Changing a nanobody against a Bacteroidota response regulator

The target is a response regulator transcription factor from Bacteroidota: MTKKLLICDDDINIIEMLEIVLDDTPIEIITETDSKKVFDLIKERTPNLVLLDLWMPVVSGDQVLRQIRESEQIGDLPVLIMSAAQDGKEVAMRSGADGYIAKPFDIDELIAKVEELIGMN

The starting nanobody, numbered sequentially along its chain, is: EVQVVESGGGLVQPGGSLRLSCAASGFSSDWYMLFVGWYRQAPGNQHERVAIIYRSGSTNYPDSVKGRFTISRDNAKNTGYLQMNSLKSEDTAVYYCATAWTSSSSEYLLYWGQGTQVTVSS

Computed backbone of the complex, before any changes:
């Protein structure tokens, strides 16, 4: 069964870059620029991993992550946080993230983390 | 003004070689080129990535061009190159480069060139 990655980042450049980078993998990519829609998309599309930018308008990535963790149905969904913030790793881990990638990101590290967390060997 | 310009396309016979260049200009010194990718599009087809090279030097190619195409980059010149050897008629397409950039303040930009025609014909 094809693995699905949901990417949420309000920066369209990041979205397009990630689509280009992940074209090396068989992973199906679902993209969203509006953090408010992520929870409903998870229920609709049932992704195997969510990659969240931390700093987004209106609803931040850590707020989305907390919503996921508080849900009985999807609370165990793997979440990878991506952030430029100096304390981004600390915030991600305190909020229950399964992994963290710093911006600017190392491409090989990103691909490896995604493949690990999405359950590809 | 930021510009990304492809060059090096043309008409070549089967078995021939071409070297494409993708030159970026207008970036200040606090910007870094994360990757250069080459895509191609033949009439009536969707675009296909044929090569990518990352800042680390890591590369990836689809099977259709592996062993025939070699991508490289010159970071001092902000330029990517695609060496295309053993060209076949099925390589006929418009070739586009994509360049991805980040700054010391973690901004991101992606630029596409306007394309260069490669025609492989007897």
């Amino acid at each position: 069964m094809t693995k699905k990655l949901l990417i949420c980042d309000d920066d369209i450049n990041i979205i397009e870059m990630l689509e280009i980078v992940l074209d090396d993998t068989p992973i199906e990519i679902i993209t969203e620029t509006d953090s408010k829609k992520v929870f409903d998309l998870i229920k609709e599309r049932t992704p195997n991993l969510v990659l969240l930018d931390l700093w987004m308008p209106v609803v931040s990535g850590d707020q989305v992550l907390r919503q996921i963790r508080e849900s009985e149905q999807i609370g165990d969904l793997p979440v990878l946080i991506m952030s430029a913030a100096q304390d981004g790793k600390e915030v991600a881990m305190r909020s229950g993230a399964d992994g963290y990638i710093a911006k600017p990101f190392d491409i090989d590290e990103l691909i490896a983390k995604v493949e690990e967390l999405i359950g590809m060997n | 003004e930021v510009q990304v310009v492809e060059s090096g396309g043309g008409l070549v016979q089967p078995g021939g070689s071409l070297r494409l260049s993708c030159a970026a200009s207008g970036f200040s010194s606090d910007w870094y080129m994360l990757f250069v990718g080459w895509y191609r599009q033949a009439p009536g087809n969707q675009h296909e990535r044929v090569a990518i090279i990352y800042r680390s030097g890591s590369t990836n190619y689809p099977d259709s061009v592996k062993g025939r195409f070699t991508i490289s980059r010159d970071n001092a010149k902000n330029t990517g190159y695609l060496q295309m050897n053993s060209l076949k008629s099925e390589d006929t397409a418009v070739y586009y480069c994509a360049t991805a950039w980040t700054s010391s303040s973690s901004e991101y930009l992606l630029y596409w060139g306007q394309g260069t025609q490669v025609t492989v014909s007897s």

All structures and binding effects here are computational predictions, and none comes from an experiment.

1. The first mutant carries F35→L in the binder's CDR1, where phenylalanine rests against target M17, I20 and V21. The change is predicted to leave binding about the same, so the starting design remains the incumbent, the best so far. Leucine reaches only I20, suggesting that the ring's other contacts are dispensable.

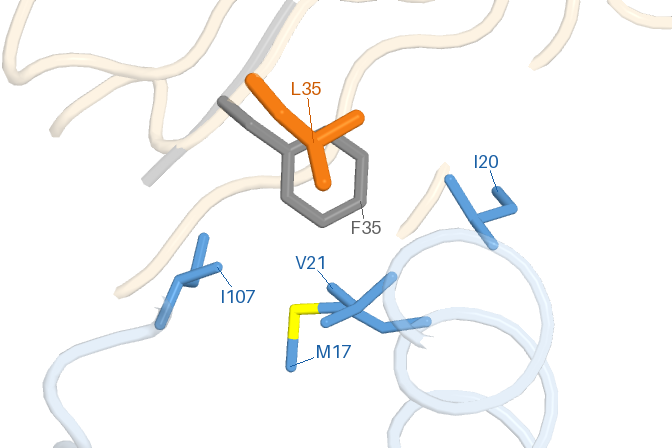
F35→L with target M17, I20, V21 and I107, showing the old side chain in gray, the new in orange and target residues in blue. These views use one predicted model apiece and draw its polar contacts as dashes; the description keeps to bonds found in a majority of the models.

2. R55→D changes a CDR2 residue without lasting target contact, while L110→V changes a CDR3 residue touching target E16, M17 and I20 and hydrogen-bonding through its backbone to N13. The pair is predicted to improve binding and is carried forward. Valine keeps these contacts except I20, and binder Y108 loses its backbone bond to N13. The contacts do not explain the gain, and neither change can be credited alone.

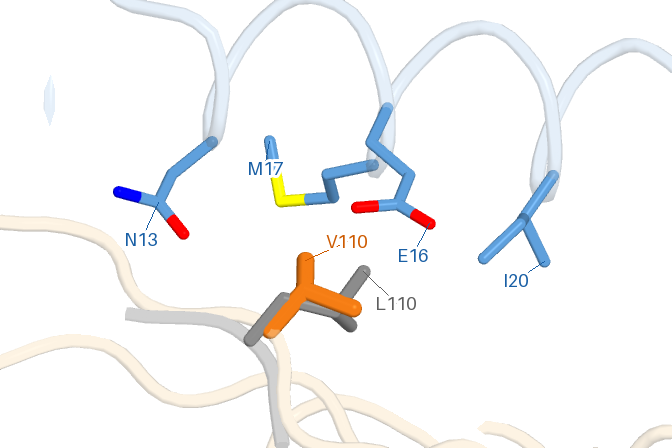
L110→V with target N13, E16, M17 and I20.

3. F35→Y adds a hydroxyl to the ring lying on target M17, I20 and V21, and S106→Y enlarges a CDR3 residue grazing target A84, K103 and P104. Together they are predicted to impair binding severely. No reliable bound arrangement emerges, and either larger side chain could be responsible.

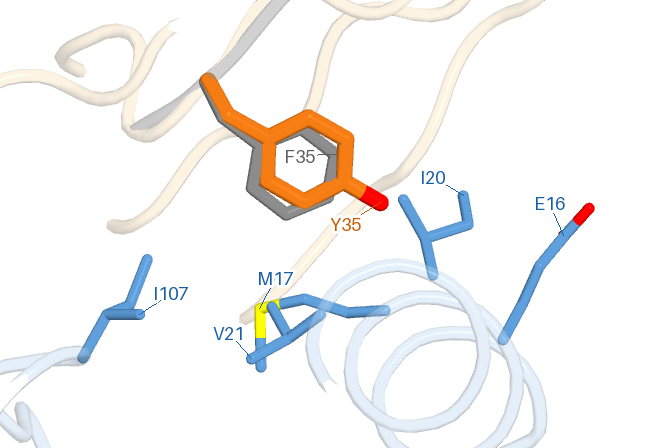
F35→Y, overlaid on the incumbent's pose, with target E16, M17, I20, V21 and I107.

4. This mutant combines Y54→L and Y108→H. In CDR2, Y54 touches target I107; in CDR3, Y108 lies against target I14, M17, K103, P104 and F105 and hydrogen-bonds to the F105 backbone. The mutant is predicted to impair binding greatly, and its placement is uncertain. A smaller, more polar histidine may fill that largely nonpolar site poorly, though Y54→L could contribute.

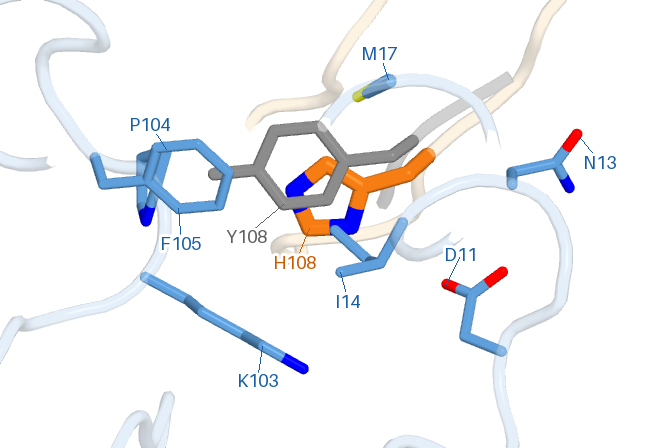
Y108→H with target D11, N13, I14, M17, K103, P104 and F105.

5. F35→L returns alongside V110→F. The old phenylalanine touches target M17, I20 and V21, and the valine touches E16 and M17. The combination is predicted to impair binding sharply, leaving no dependable model of the complex. Since F35→L was tolerated in the starting design, crowding by the ring at 110 is the likelier cause.

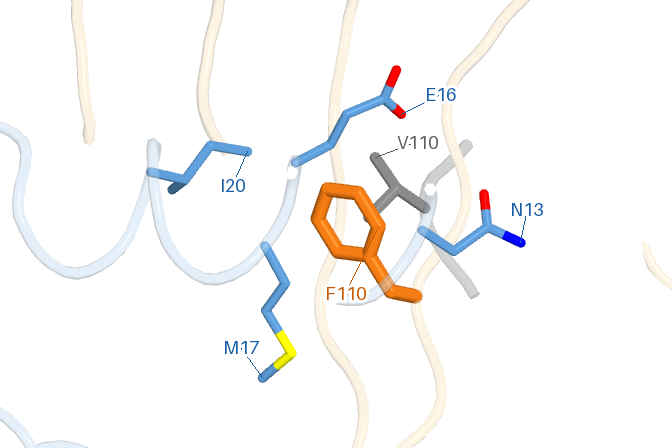
V110→F with target N13, E16, M17 and I20.

6. S56→N alters a CDR2 residue that brushes target D108, and Y108→R replaces the ring lying among target I14, M17 and F105. This is predicted to impair binding heavily. New contacts cannot be assigned, but a charge among nonpolar groups is plausibly costly; the part played by S56→N is unknown.

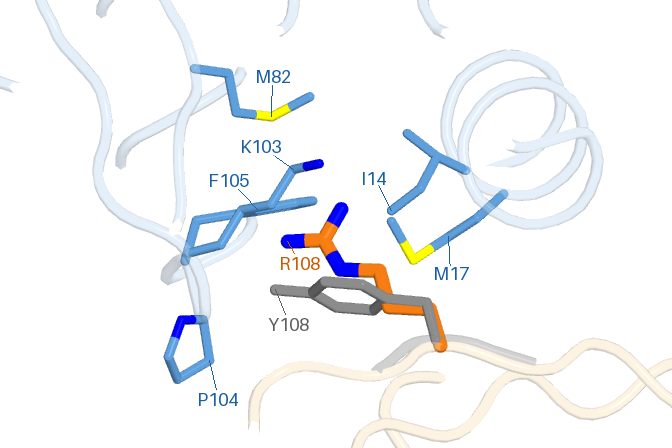
Y108→R, overlaid on the incumbent's pose, with target I14, M17, M82, K103, P104 and F105.

7. F35→Y now appears alone, at the contact with target M17, I20 and V21. It is predicted to impair binding severely, with no trustworthy pose. The hydroxyl is therefore sufficient for the loss without S106→Y, perhaps because it lacks room or a hydrogen-bond partner on this greasy surface.

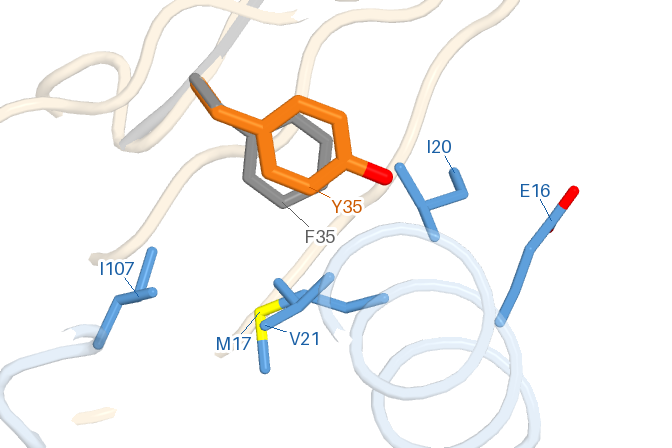
F35→Y alone, overlaid on the incumbent's pose, with target E16, M17, I20, V21 and I107.

8. In CDR3, Y108→A removes the ring spanning target I14, M17 and the K103–F105 loop, while L109→D puts a charge on a residue skimming target N13. These changes are predicted to impair binding greatly. The binder cannot be placed reliably. Lost aromatic packing is a likely reason, although the aspartate may add to it.

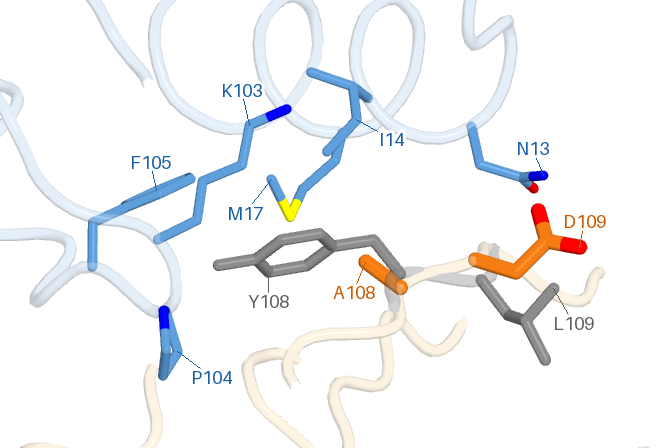
Y108→A and L109→D, overlaid on the incumbent's pose, with target N13, I14, M17, K103, P104 and F105.

9. Y54→R replaces the ring on target I107, and V110→F enlarges the side chain against target E16 and M17. The result is predicted to impair binding by a wide margin, and its geometry is unresolved. Charge beside isoleucine, bulk against the target helix, or both could account for this.

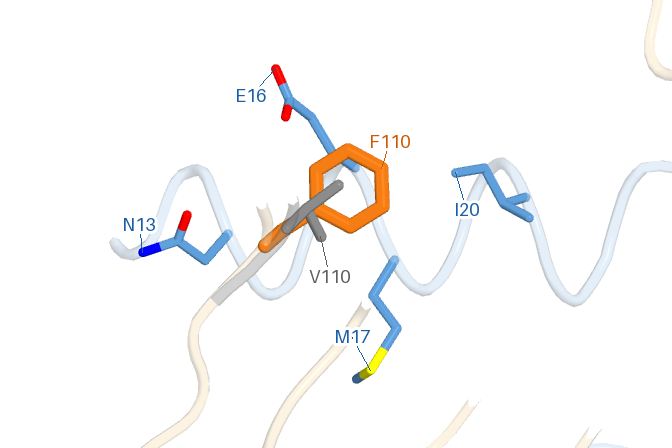
V110→F beside target N13, E16, M17 and I20.

10. F35→V shortens the side chain covering target M17, I20 and V21, while A98→S adds a hydroxyl to a CDR3 residue just reaching I20. The pair is predicted to impair binding sharply, giving no credible pose. Valine may fall short where leucine reaches, or serine may be too polar beside I20.

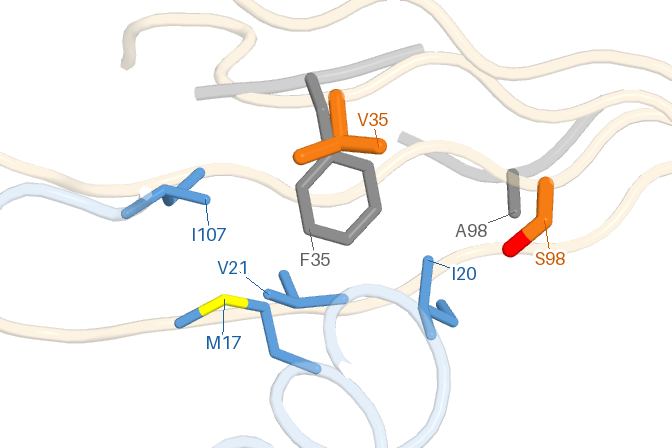
F35→V and A98→S with target M17, I20, V21 and I107.

11. Y54→W and A98→L enlarge residues that respectively rest on target I107 and graze target I20. This mutant is predicted to impair binding greatly. Tryptophan touches target V21 as well as I107, leucine meets I20, and binder R49 gains a salt bridge to target D23, but binder V110 loses its backbone bond to target N13. The added bulk may shift CDR3 from its seat, so extra contacts need not mean a better fit.

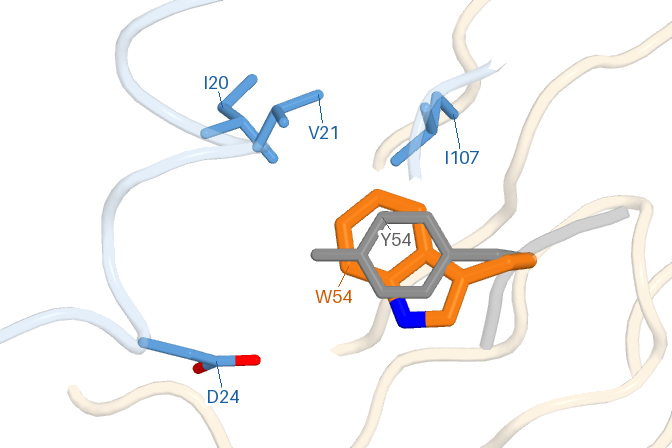
Y54→W with target I20, V21, D24 and I107.

12. V110→S alone replaces the valine that touches target E16 and M17 and bonds through its backbone to N13. Serine is predicted to impair binding severely, and no clear pose results. It offers the same backbone groups, so the missing nonpolar side chain probably explains the loss.

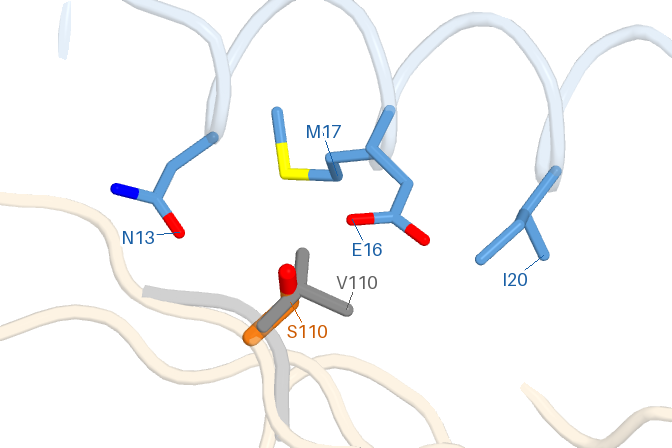
V110→S, overlaid on the incumbent's pose, with target N13, E16, M17 and I20.

13. A100→T and Y108→W both enlarge CDR3 residues touching target M17, with the tyrosine also bonding to the target F105 backbone. They are predicted to impair binding heavily. The interface is too uncertain to read, but either could crowd M17, and tryptophan lacks the tyrosine hydroxyl.

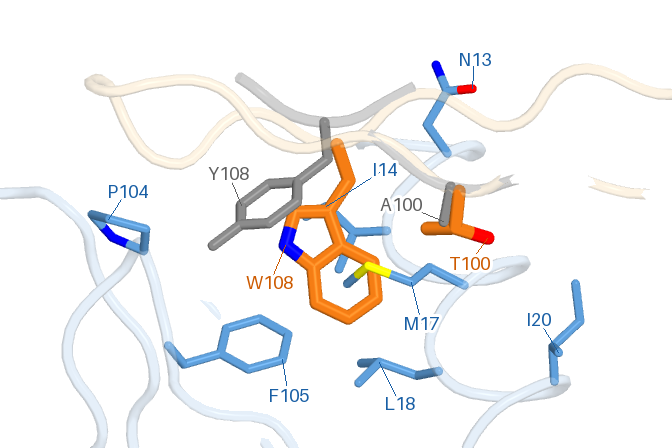
Y108→W and A100→T, overlaid on the incumbent's pose, with target N13, I14, M17, L18, I20, P104 and F105.

14. I52→L reshapes a CDR2 residue lightly touching target I20 and D24, and T102→W enlarges a CDR3 residue brushing target P104. The mutant is predicted to impair binding. Leucine settles on I20 and tryptophan on P104. Binder S58 gains a hydrogen bond to target D108, binder Y108 regains its bond to N13, and binder R49 leans on D24. However, R49 and Y108 lose their bonds to the target backbone at I20 and F105, which may outweigh those gains.

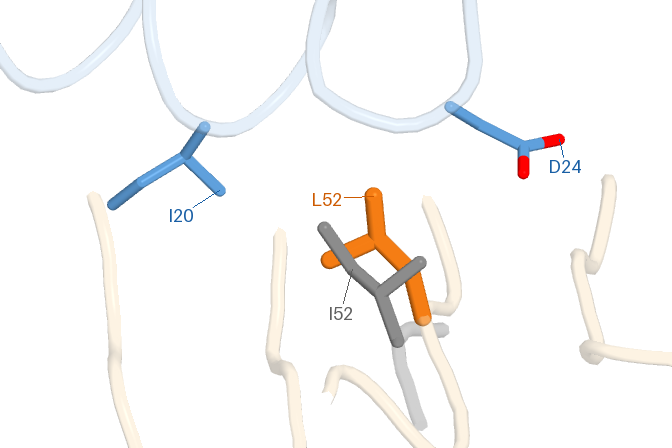
I52→L with target I20 and D24.

15. Y54→L and Y108→M replace the ring on target I107 and the ring among target I14, M17 and K103–F105. Together they are predicted to impair binding greatly, without a reliable pose. Both replacements are nonpolar, suggesting that at least one site also needs ring shape or hydrogen bonding.

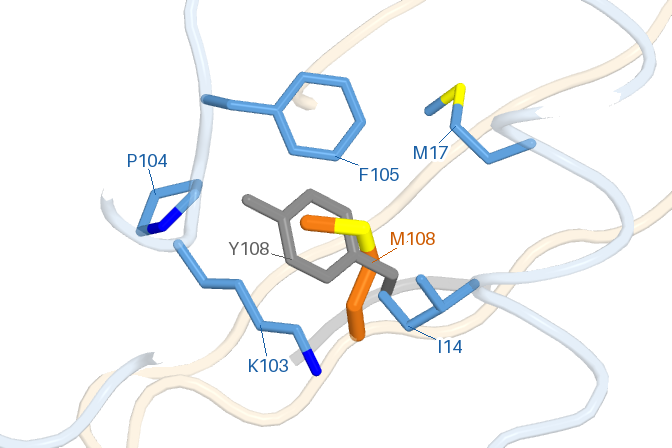
Y108→M with target I14, M17, K103, P104 and F105.

16. W31→Y changes a CDR1 residue with no consistent target contact, and V110→F replaces the valine on target E16 and M17. This pairing is predicted to impair binding sharply and leaves the complex ill defined. Phenylalanine at 110 has now fared badly with three different partners, which points to excess bulk without isolating it.

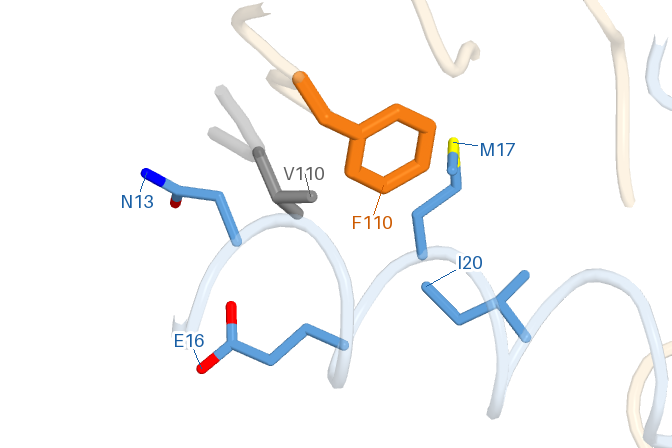
V110→F near target N13, E16, M17 and I20.

17. N60→R lengthens a CDR2 residue resting against target D24. The change is predicted to improve binding, and this mutant becomes the incumbent. Arginine forms a salt bridge with D24, while in the binder framework Y39 gains a hydrogen bond to target D23 and W112 meets target I20. Matching this acidic patch with a positive charge probably drives the gain.

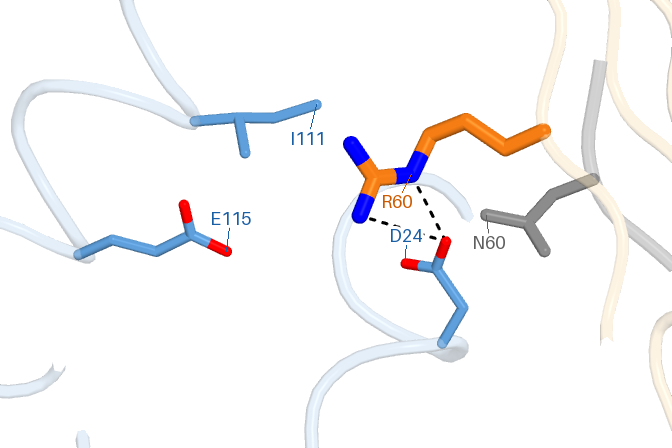
N60→R with target D24, I111 and E115.

18. F35→L and Y54→F alter the residues touching target M17, I20 and V21 and target I107, respectively. The pair is predicted to improve binding and is kept. Leucine touches only I20, while phenylalanine reaches target I111 as well as I107. Binder R60 also meets I111 and binder V110 rests against N13, though binder Y39 loses its bond to D23. Removing the hydroxyl may suit the isoleucines, but neither change is tested alone in this background.

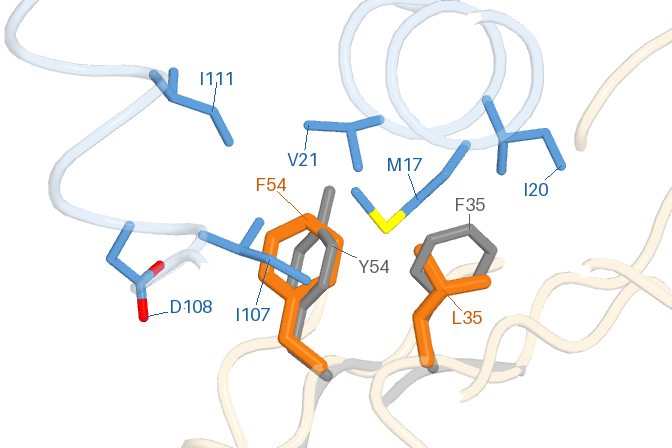
F35→L and Y54→F with target M17, I20, V21, I107, D108 and I111.

The best design carries F35→L, Y54→F, R55→D, N60→R and L110→V. This set is predicted to improve binding greatly over the start, with a confidently modelled interface.

Its sequence is: EVQVVESGGGLVQPGGSLRLSCAASGFSSDWYMLLVGWYRQAPGNQHERVAIIFDSGSTRYPDSVKGRFTISRDNAKNTGYLQMNSLKSEDTAVYYCATAWTSSSSEYLVYWGQGTQVTVSS

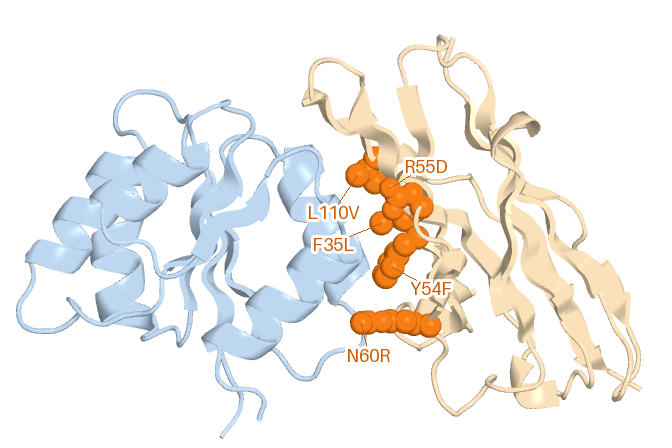
The final complex, with the target in pale blue, the binder in pale orange and side chains that differ from the start as orange spheres.

The predictions favor closely fitted nonpolar side chains against the target helix running from N13 to V21. Binder Y108 covers target I14, M17 and F105 and hydrogen-bonds to N13 and the F105 backbone; every replacement fares badly, though always alongside another change. Binder position 110 suits valine or leucine, position 35 leucine or phenylalanine, and positions 98 and 100 retain alanine. Nearby, binder F54 covers target I107 and I111.

Around this core, the predictions favor polar partners: binder R49 and R60 pair with target D24, binder S56 and S58 bond to target D108, and binder W112 bonds to target E16. They disfavor tyrosine at 35 and serine at 110 and, on the weaker evidence of paired changes, phenylalanine at 110, loss of Y108 and added bulk at 54 and 98.